Student: The target is a HicB-like antitoxin domain-containing protein from candidate bacterial phyla, with this sequence: MQLNLTSQIWKEGKMYVSYNPELDISTCGRTLNEAKKNLKEAIEAFLEEAEKMGTLKQILKESGFVLEKRKWQAPEFLGWERIPIAI

The starting design is a 72-residue minibinder: RESPIEEFLRSRGGRKSSFAFEILRADSEEEVRRIADRNGQVELIIRAFSKSSSETVRRQGEHLAAIVEAAR

Computed backbone of the complex, before any changes:
């Protein structure tokens, strides 16, 4: 199964926090690339364990994934935007 | 002596993100129970992360397990 999932990276002090909104998974790293790698590995571990427990299909459905022609499709990602706000 | 990553994971404040990550950064057992009651995935995350090839992810899972167990 091949999925394209979202990685949002935030800097908090010297650390980088990575977040996947489709599955609600976070981890961190000492560099941007480390945080990205750790998030990928965390997602892979999560999906593998969910499959072993027999809960993968239900979890994906509850997370907004759609099963089409025996292939899971992640929620459609359309982009990001930084919106300037004056207070 | 804790690694910088472990110290960061237990620091208070910062941007909230995933539900399980909020548990790592909670400042009381009461808050941990409140957060855990809202999300049934915590046990799956603990089990999955402990098996990751990433040391950071494994340590995150271990810290999460300890905090949740202490709050029961």
């Amino acid at each position: 199964m091949q999925l394209n999932l979202t990685s949002q990276i935030w800097k908090e002090g010297k650390m980088y926090v990575s977040y996947n909104p489709e599955l609600d998974i976070s981890t961190c790293g000492r560099t941007l690339n480390e945080a990205k790698k750790n998030l990928k590995e965390a997602i892979e571990a999560f999906l593998e364990e969910a499959e072993k427990m027999g809960t993968l299909k239900q979890i994906l459905k509850e997370s907004g994934f759609v099963l089409e022609k025996r292939k899971w499709q992640a929620p459609e990602f359309l982009g990001w935007e930084r919106i300037p706000i004056a207070i | 002596r804790e690694s910088p990553i472990e110290e960061f994971l237990r620091s208070r404040g910062g941007r909230k993100s995933s539900f399980a990550f909020e548990i790592l950064r909670a400042d009381s057992e009461e808050e941990v129970r409140r957060i855990a009651d809202r999300n049934g995935q915590v046990e799956l995350i603990i089990r999955a992360f402990s098996k990751s090839s990433s040391e950071t992810v494994r340590r995150q899972g271990e810290h999460l397990a300890a905090i949740v167990e202490a709050a029961r």

Where do they meet?

Tutor: The target offers strands carrying W10, V17, Y19 and D24 through C28, and a helical face including N38, E41, A42, F46 and E49. The binder's first two helices and the loop between them cover the strands, its fourth helix meets the helical face, and its fifth touches both. Every structure and change in binding we discuss is computed, not measured.

Student: Do S17F and S18G together make a better or a worse binder?

Tutor: A better one, by prediction. In the binder's loop, S17 only grazes the target, whereas F17 lies against target W10, V17 and Y19 and forms a backbone hydrogen bond to S26. Binder G18 gives up the serine's packing and its bonds to target S26. Covering that hydrophobic patch may outweigh the loss, though neither substitution is tested alone. This candidate becomes the template, the design that subsequent candidates are built on and compared with.

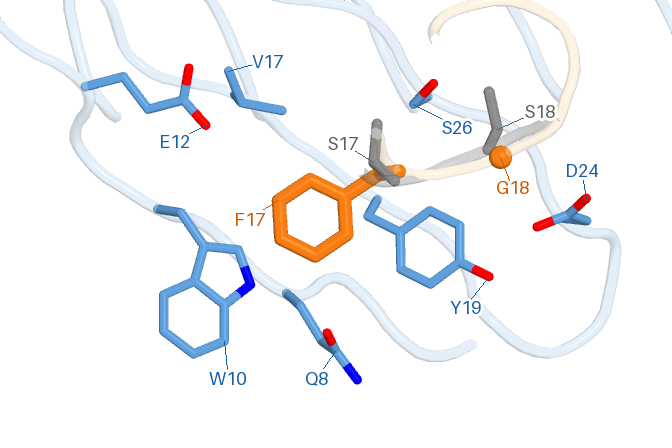
S17F and S18G near target W10, V17, Y19 and S26, with old side chains gray, new ones orange and target residues blue. Only one of the repeated predictions is pictured each time, with dashes for its possible hydrogen bonds; the discussion ignores those that don't recur across predictions.

Student: Does the candidate with P4M and I5M improve on the template?

Tutor: No, predicted binding declines. In the first helix, M4 keeps proline's contacts with target M15 and C28 through R30 and adds E34, but M5 hardly reaches target C28, where isoleucine rests. Binder E2 also loses its backbone bond to target R30. Two flexible methionines may seat this helix less firmly.

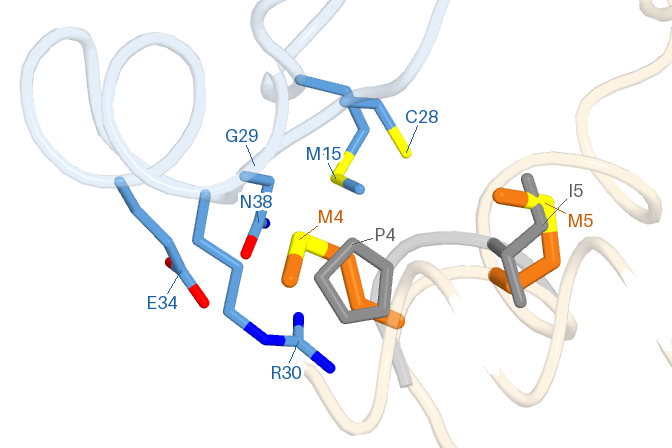
P4M and I5M beside target M15, C28, R30 and E34.

Student: Would A48S with Q60R strengthen the grip?

Tutor: No, the modelled grip is far weaker. In the template, A48 on the fourth helix sits against target A45 and E49, while Q60 on the fifth hydrogen-bonds to target T27 and the S26 backbone. The candidate cannot be placed reliably, so its contacts are unknown. A hydroxyl in a snug spot or a long charged side chain against the strand could each be responsible.

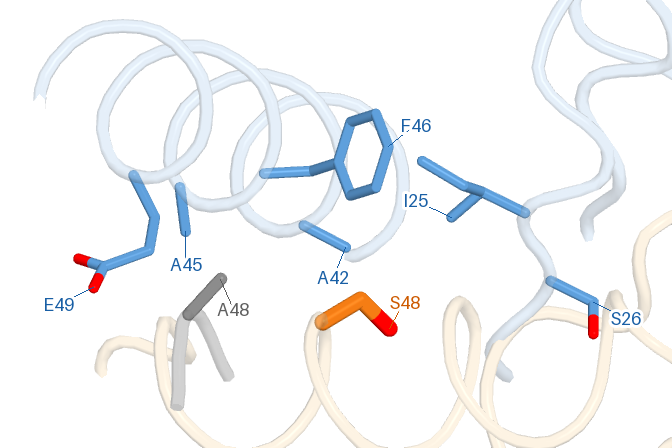
A48S laid onto the template's pose, near target A45, F46 and E49.

Student: Is a candidate with E2Y and G18H expected to keep, gain or lose binding?

Tutor: It is likely to lose a great deal. Both are loop positions: the template's E2 makes a backbone bond to target R30, and its G18 skims target Y19 and D24. Histidine might crowd a place that suits glycine, but no dependable pose emerges to show which substitution does the harm.

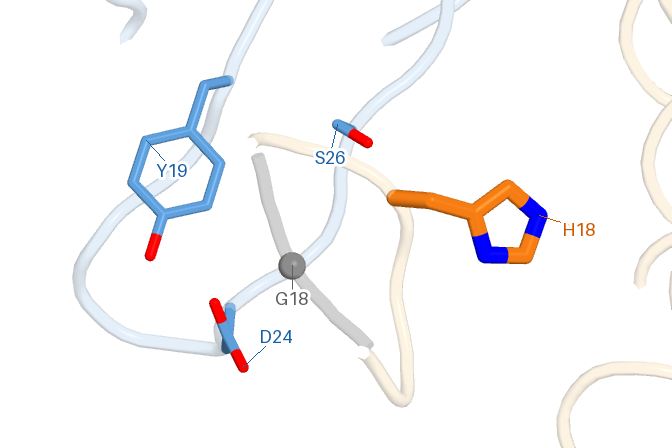
G18H beside target Y19, D24 and S26.

Student: Is the effect of F21I on affinity positive, negative or null?

Tutor: Strongly negative, as computed. F21, on the second helix, lies across target V17, S26 and T27, while isoleucine only brushes S26. Nearby, binder F19 loses its backbone bond to target D24. The broad ring probably covers the strands in a way that a shorter, branched side chain cannot, and extra packing along the fourth helix does not compensate.

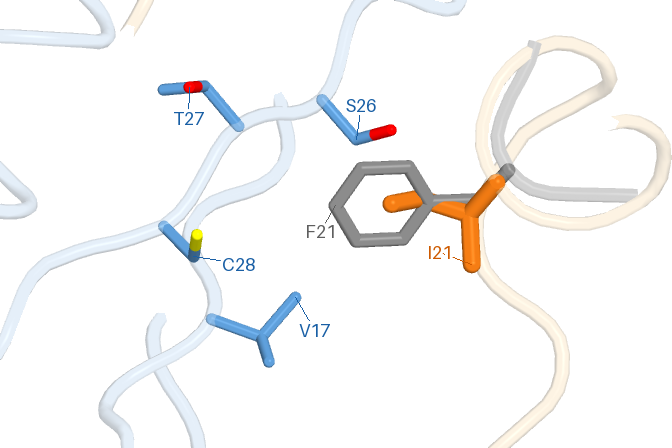
F21I against target V17, S26, T27 and C28.

Student: And Q41E, good idea or bad idea for binding?

Tutor: Bad idea; predicted binding drops sharply. Q41, on the fourth helix, touches target I59. Glutamate touches target F46 instead and puts a negative charge near target E62. Since the two side chains are almost the same size, repulsion is the likely cause.

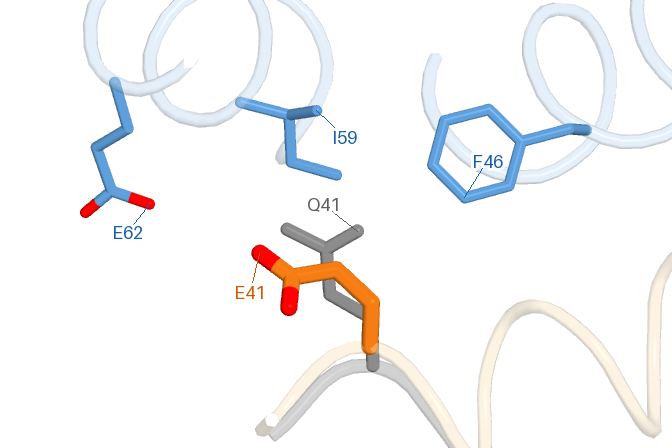
Q41E near target F46, I59 and E62.

Student: Is the binder better or worse with L44V and I45W?

Tutor: Worse, in the prediction. On the fourth helix, V44 retains leucine's contacts with target F46, E49 and A50 and adds M53. W45 reaches beyond target F46 to L23, I25, A42 and I43. However, binder R47 loses its salt bridge to target E49, and binder P4 loses some packing. Fitting the tryptophan in may disturb the rest of the interface, though valine could share the blame.

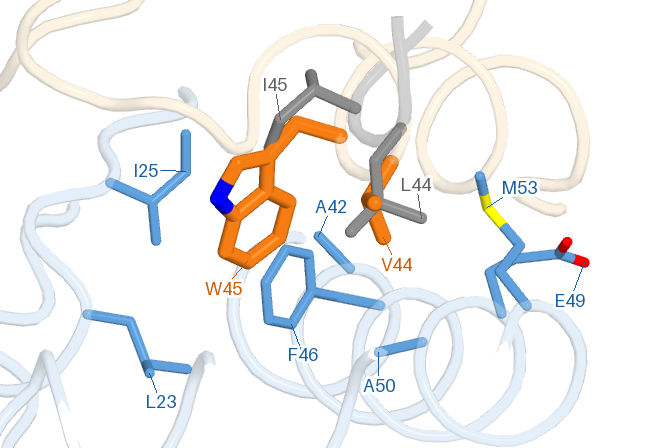
L44V and I45W among target L23, I25, F46 and M53.

Student: Compared with the template, does S54N improve binding?

Tutor: Yes, computed binding improves. In the loop before the fifth helix, S54 hydrogen-bonds to target N38 and has a backbone bond to E41. Asparagine bonds to both through its side chain and still rests on target E41. Its longer amide plausibly bridges the pair better, even though binder S53 loses its own bond to that glutamate. S54N joins the template.

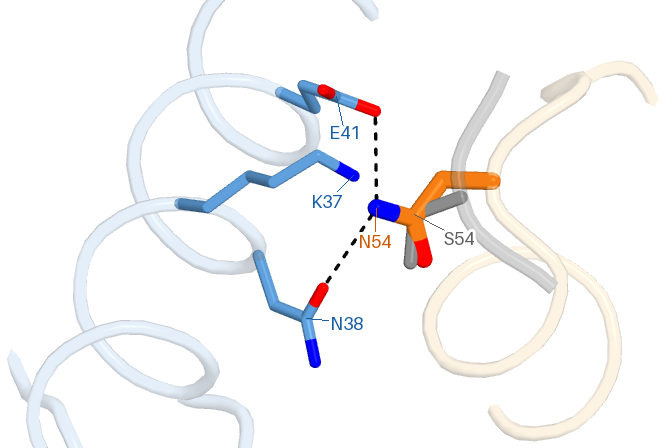
S54N beside target K37, N38 and E41.

Student: Would S11D with Q60M tighten the binder's hold?

Tutor: No, predicted binding stays roughly where it is, and the template is unchanged. Loop position 11 has no lasting target contact with either residue. M60 loses glutamine's hydrogen bonds but still leans on target T27, while binder T56 gains a bond to target N38. This suggests that filling the space at position 60 may matter more than its hydrogen bonds.

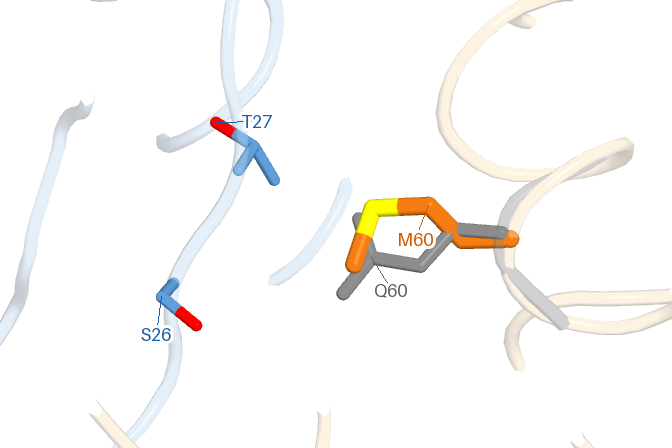
Q60M beside target S26 and T27.

Student: Should I expect F17Y with T56W to keep, gain or lose binding?

Tutor: Expect a loss. Y17 keeps phenylalanine's contacts and adds a hydrogen bond to target E12. On the fifth helix, W56 extends beyond threonine's partner, target N38, to C28 through R30, and bonds to E34. Binder Q60 stops packing against target T27, which may matter, but with so much gained, the contacts do not readily explain the decline.

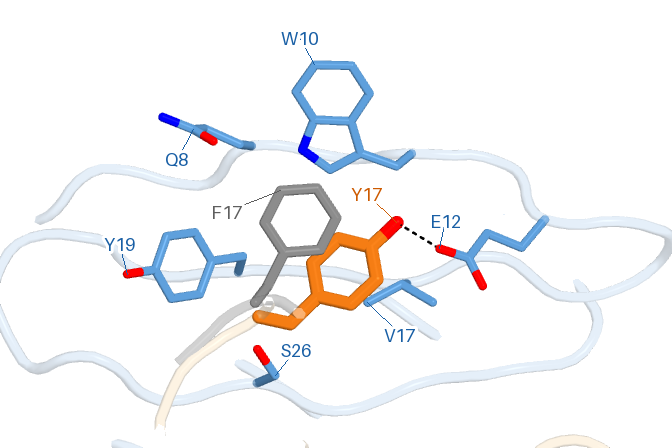
F17Y among target W10, E12, V17 and Y19.

Student: Does Q41N have a positive, negative or null effect on affinity?

Tutor: Essentially null, as modelled, so the template keeps Q41. The shorter amide trades target I59 for F46. Glutamate makes that same trade and fares far worse, which supports the inference that its charge is the problem.

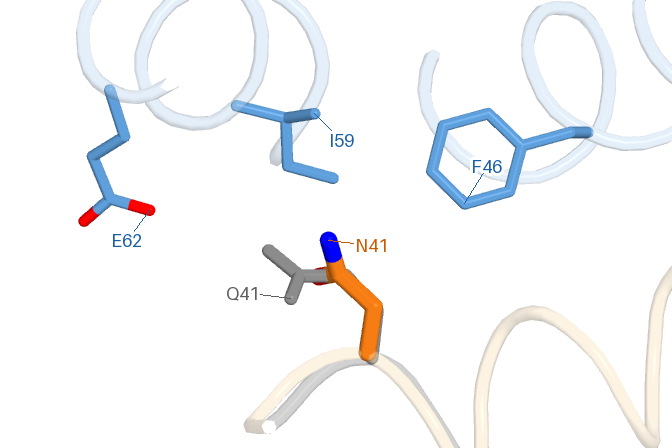
Q41N near target F46, I59 and E62.

Student: What about F17I with A20L, good idea or bad?

Tutor: Good idea; predicted affinity rises greatly. I17 keeps the contact with target Y19 and the backbone bond to S26, but lets go of W10 and V17. On the second helix, L20 reaches target I25, whereas alanine has no steady partner. Binder F19 now rests against target D24 instead of bonding to it, and binder R25 loses its salt bridge to target E12. The new hydrophobic contact is an appealing explanation, but the substitutions are not separated. Both enter the template.

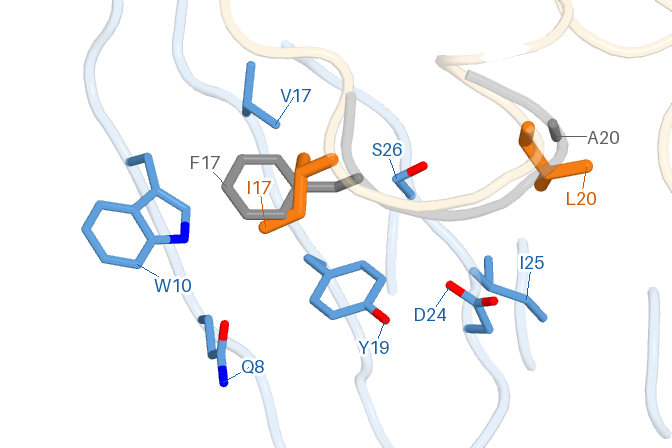
F17I and A20L near target W10, Y19, I25 and S26.

Student: Does Q60A turn this into a better or a worse binder?

Tutor: A far worse one, by prediction, with no trustworthy bound pose. Alanine is too short to supply glutamine's packing on target T27 or its bonds to that strand. Since the methionine candidate holds up without those bonds, the missing bulk is the likelier cause.

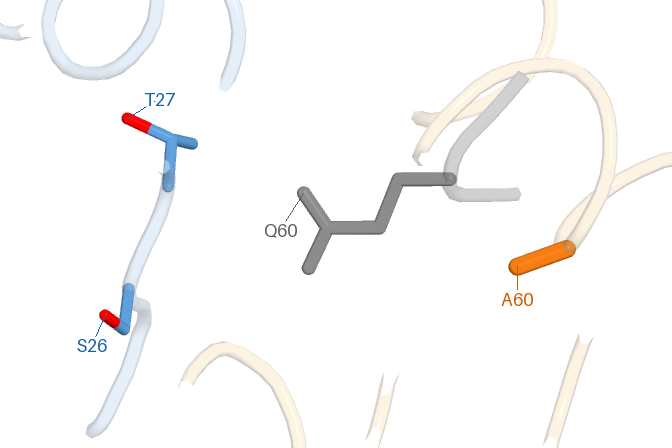
Q60A beside target S26 and T27.

Student: Does binding improve over the template with R15W and L44V?

Tutor: No, computed binding falls steeply. In the loop, R15 has a backbone bond to target E12, whereas W15 merely grazes target D24 through S26. V44 again adds target M53 to leucine's contacts. The binder shifts, forming new bonds through its R12, G14 and K16 while losing contacts at its E2 and P4. A rearranged loop may be responsible, though valine cannot be cleared.

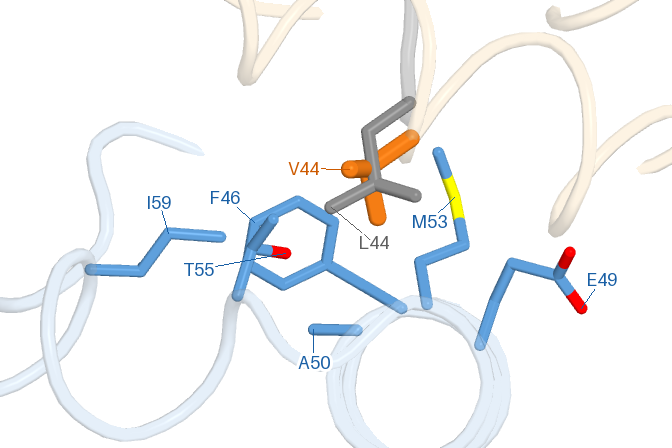
L44V among target F46, E49, A50 and M53.

Student: Would R15P with V57I give a stronger grip?

Tutor: No, the predicted grip weakens. P15 loses the backbone bond to target E12 and finds no steady replacement. On the fifth helix, I57 adds target T27 and N38 to valine's contact with A42, but binder T56 loses its bond to target N38. Proline lacks a backbone NH and restricts the loop, which may cost more than the added packing returns.

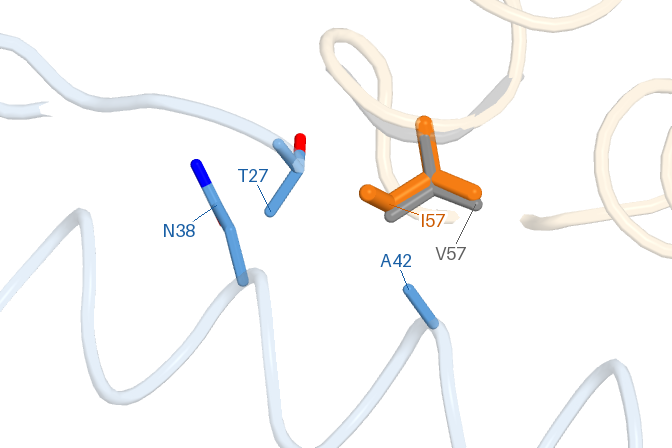
V57I beside target T27, N38 and A42.

Student: Is S3G with R47Q likely to keep, gain or lose binding?

Tutor: Likely to keep it, and the template stands. Position 3, in the opening loop, only skims target R30 either way. Q47, on the fourth helix, gives up arginine's salt bridge to target E49 and its contact with M53. These seem dispensable, perhaps because binder K51 also pairs with target E49 in the template.

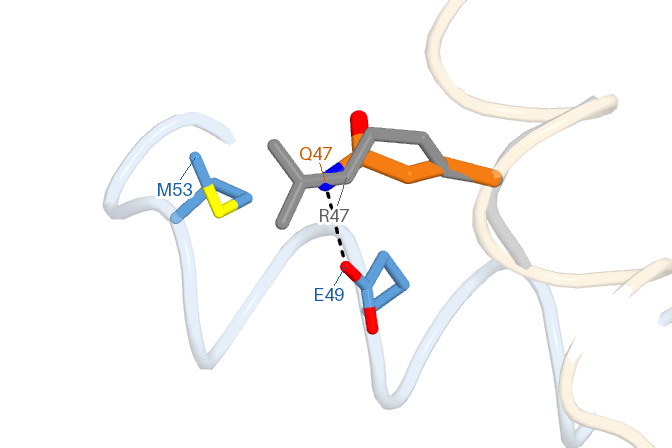
R47Q near target E49 and M53.

Student: Which design comes out best overall?

Tutor: The one carrying S17I, S18G, A20L and S54N, which is predicted to bind far better than the start: RESPIEEFLRSRGGRKIGFLFEILRADSEEEVRRIADRNGQVELIIRAFSKSSNETVRRQGEHLAAIVEAAR

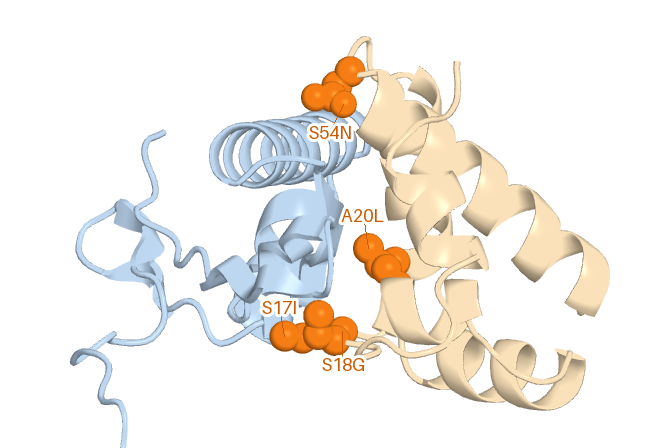
The final complex, with the target pale blue, the binder pale orange and side chains that differ from the start as orange spheres.

Student: So what does this target want from a binder?

Tutor: Along the strands, the predictions favor hydrophobic cover: an aromatic ring at binder position 21, and isoleucine at 17 together with leucine at 20, against target Y19 and I25. The favored loop has glycine at 18 and keeps R15, with backbone bonds to target E12 and S26. Binder position 60 appears to need enough length to lie on target T27, as glutamine or methionine does.

On the helical face, they favor asparagine at binder 54 for target N38 and E41, a neutral amide at binder 41, and keeping binder L44, I45 and A48 around target A45, F46 and E49. They argue against a negative charge near target E62, shrinking binder 21 or 60, and adding bulk that wins new contacts at the expense of existing ones.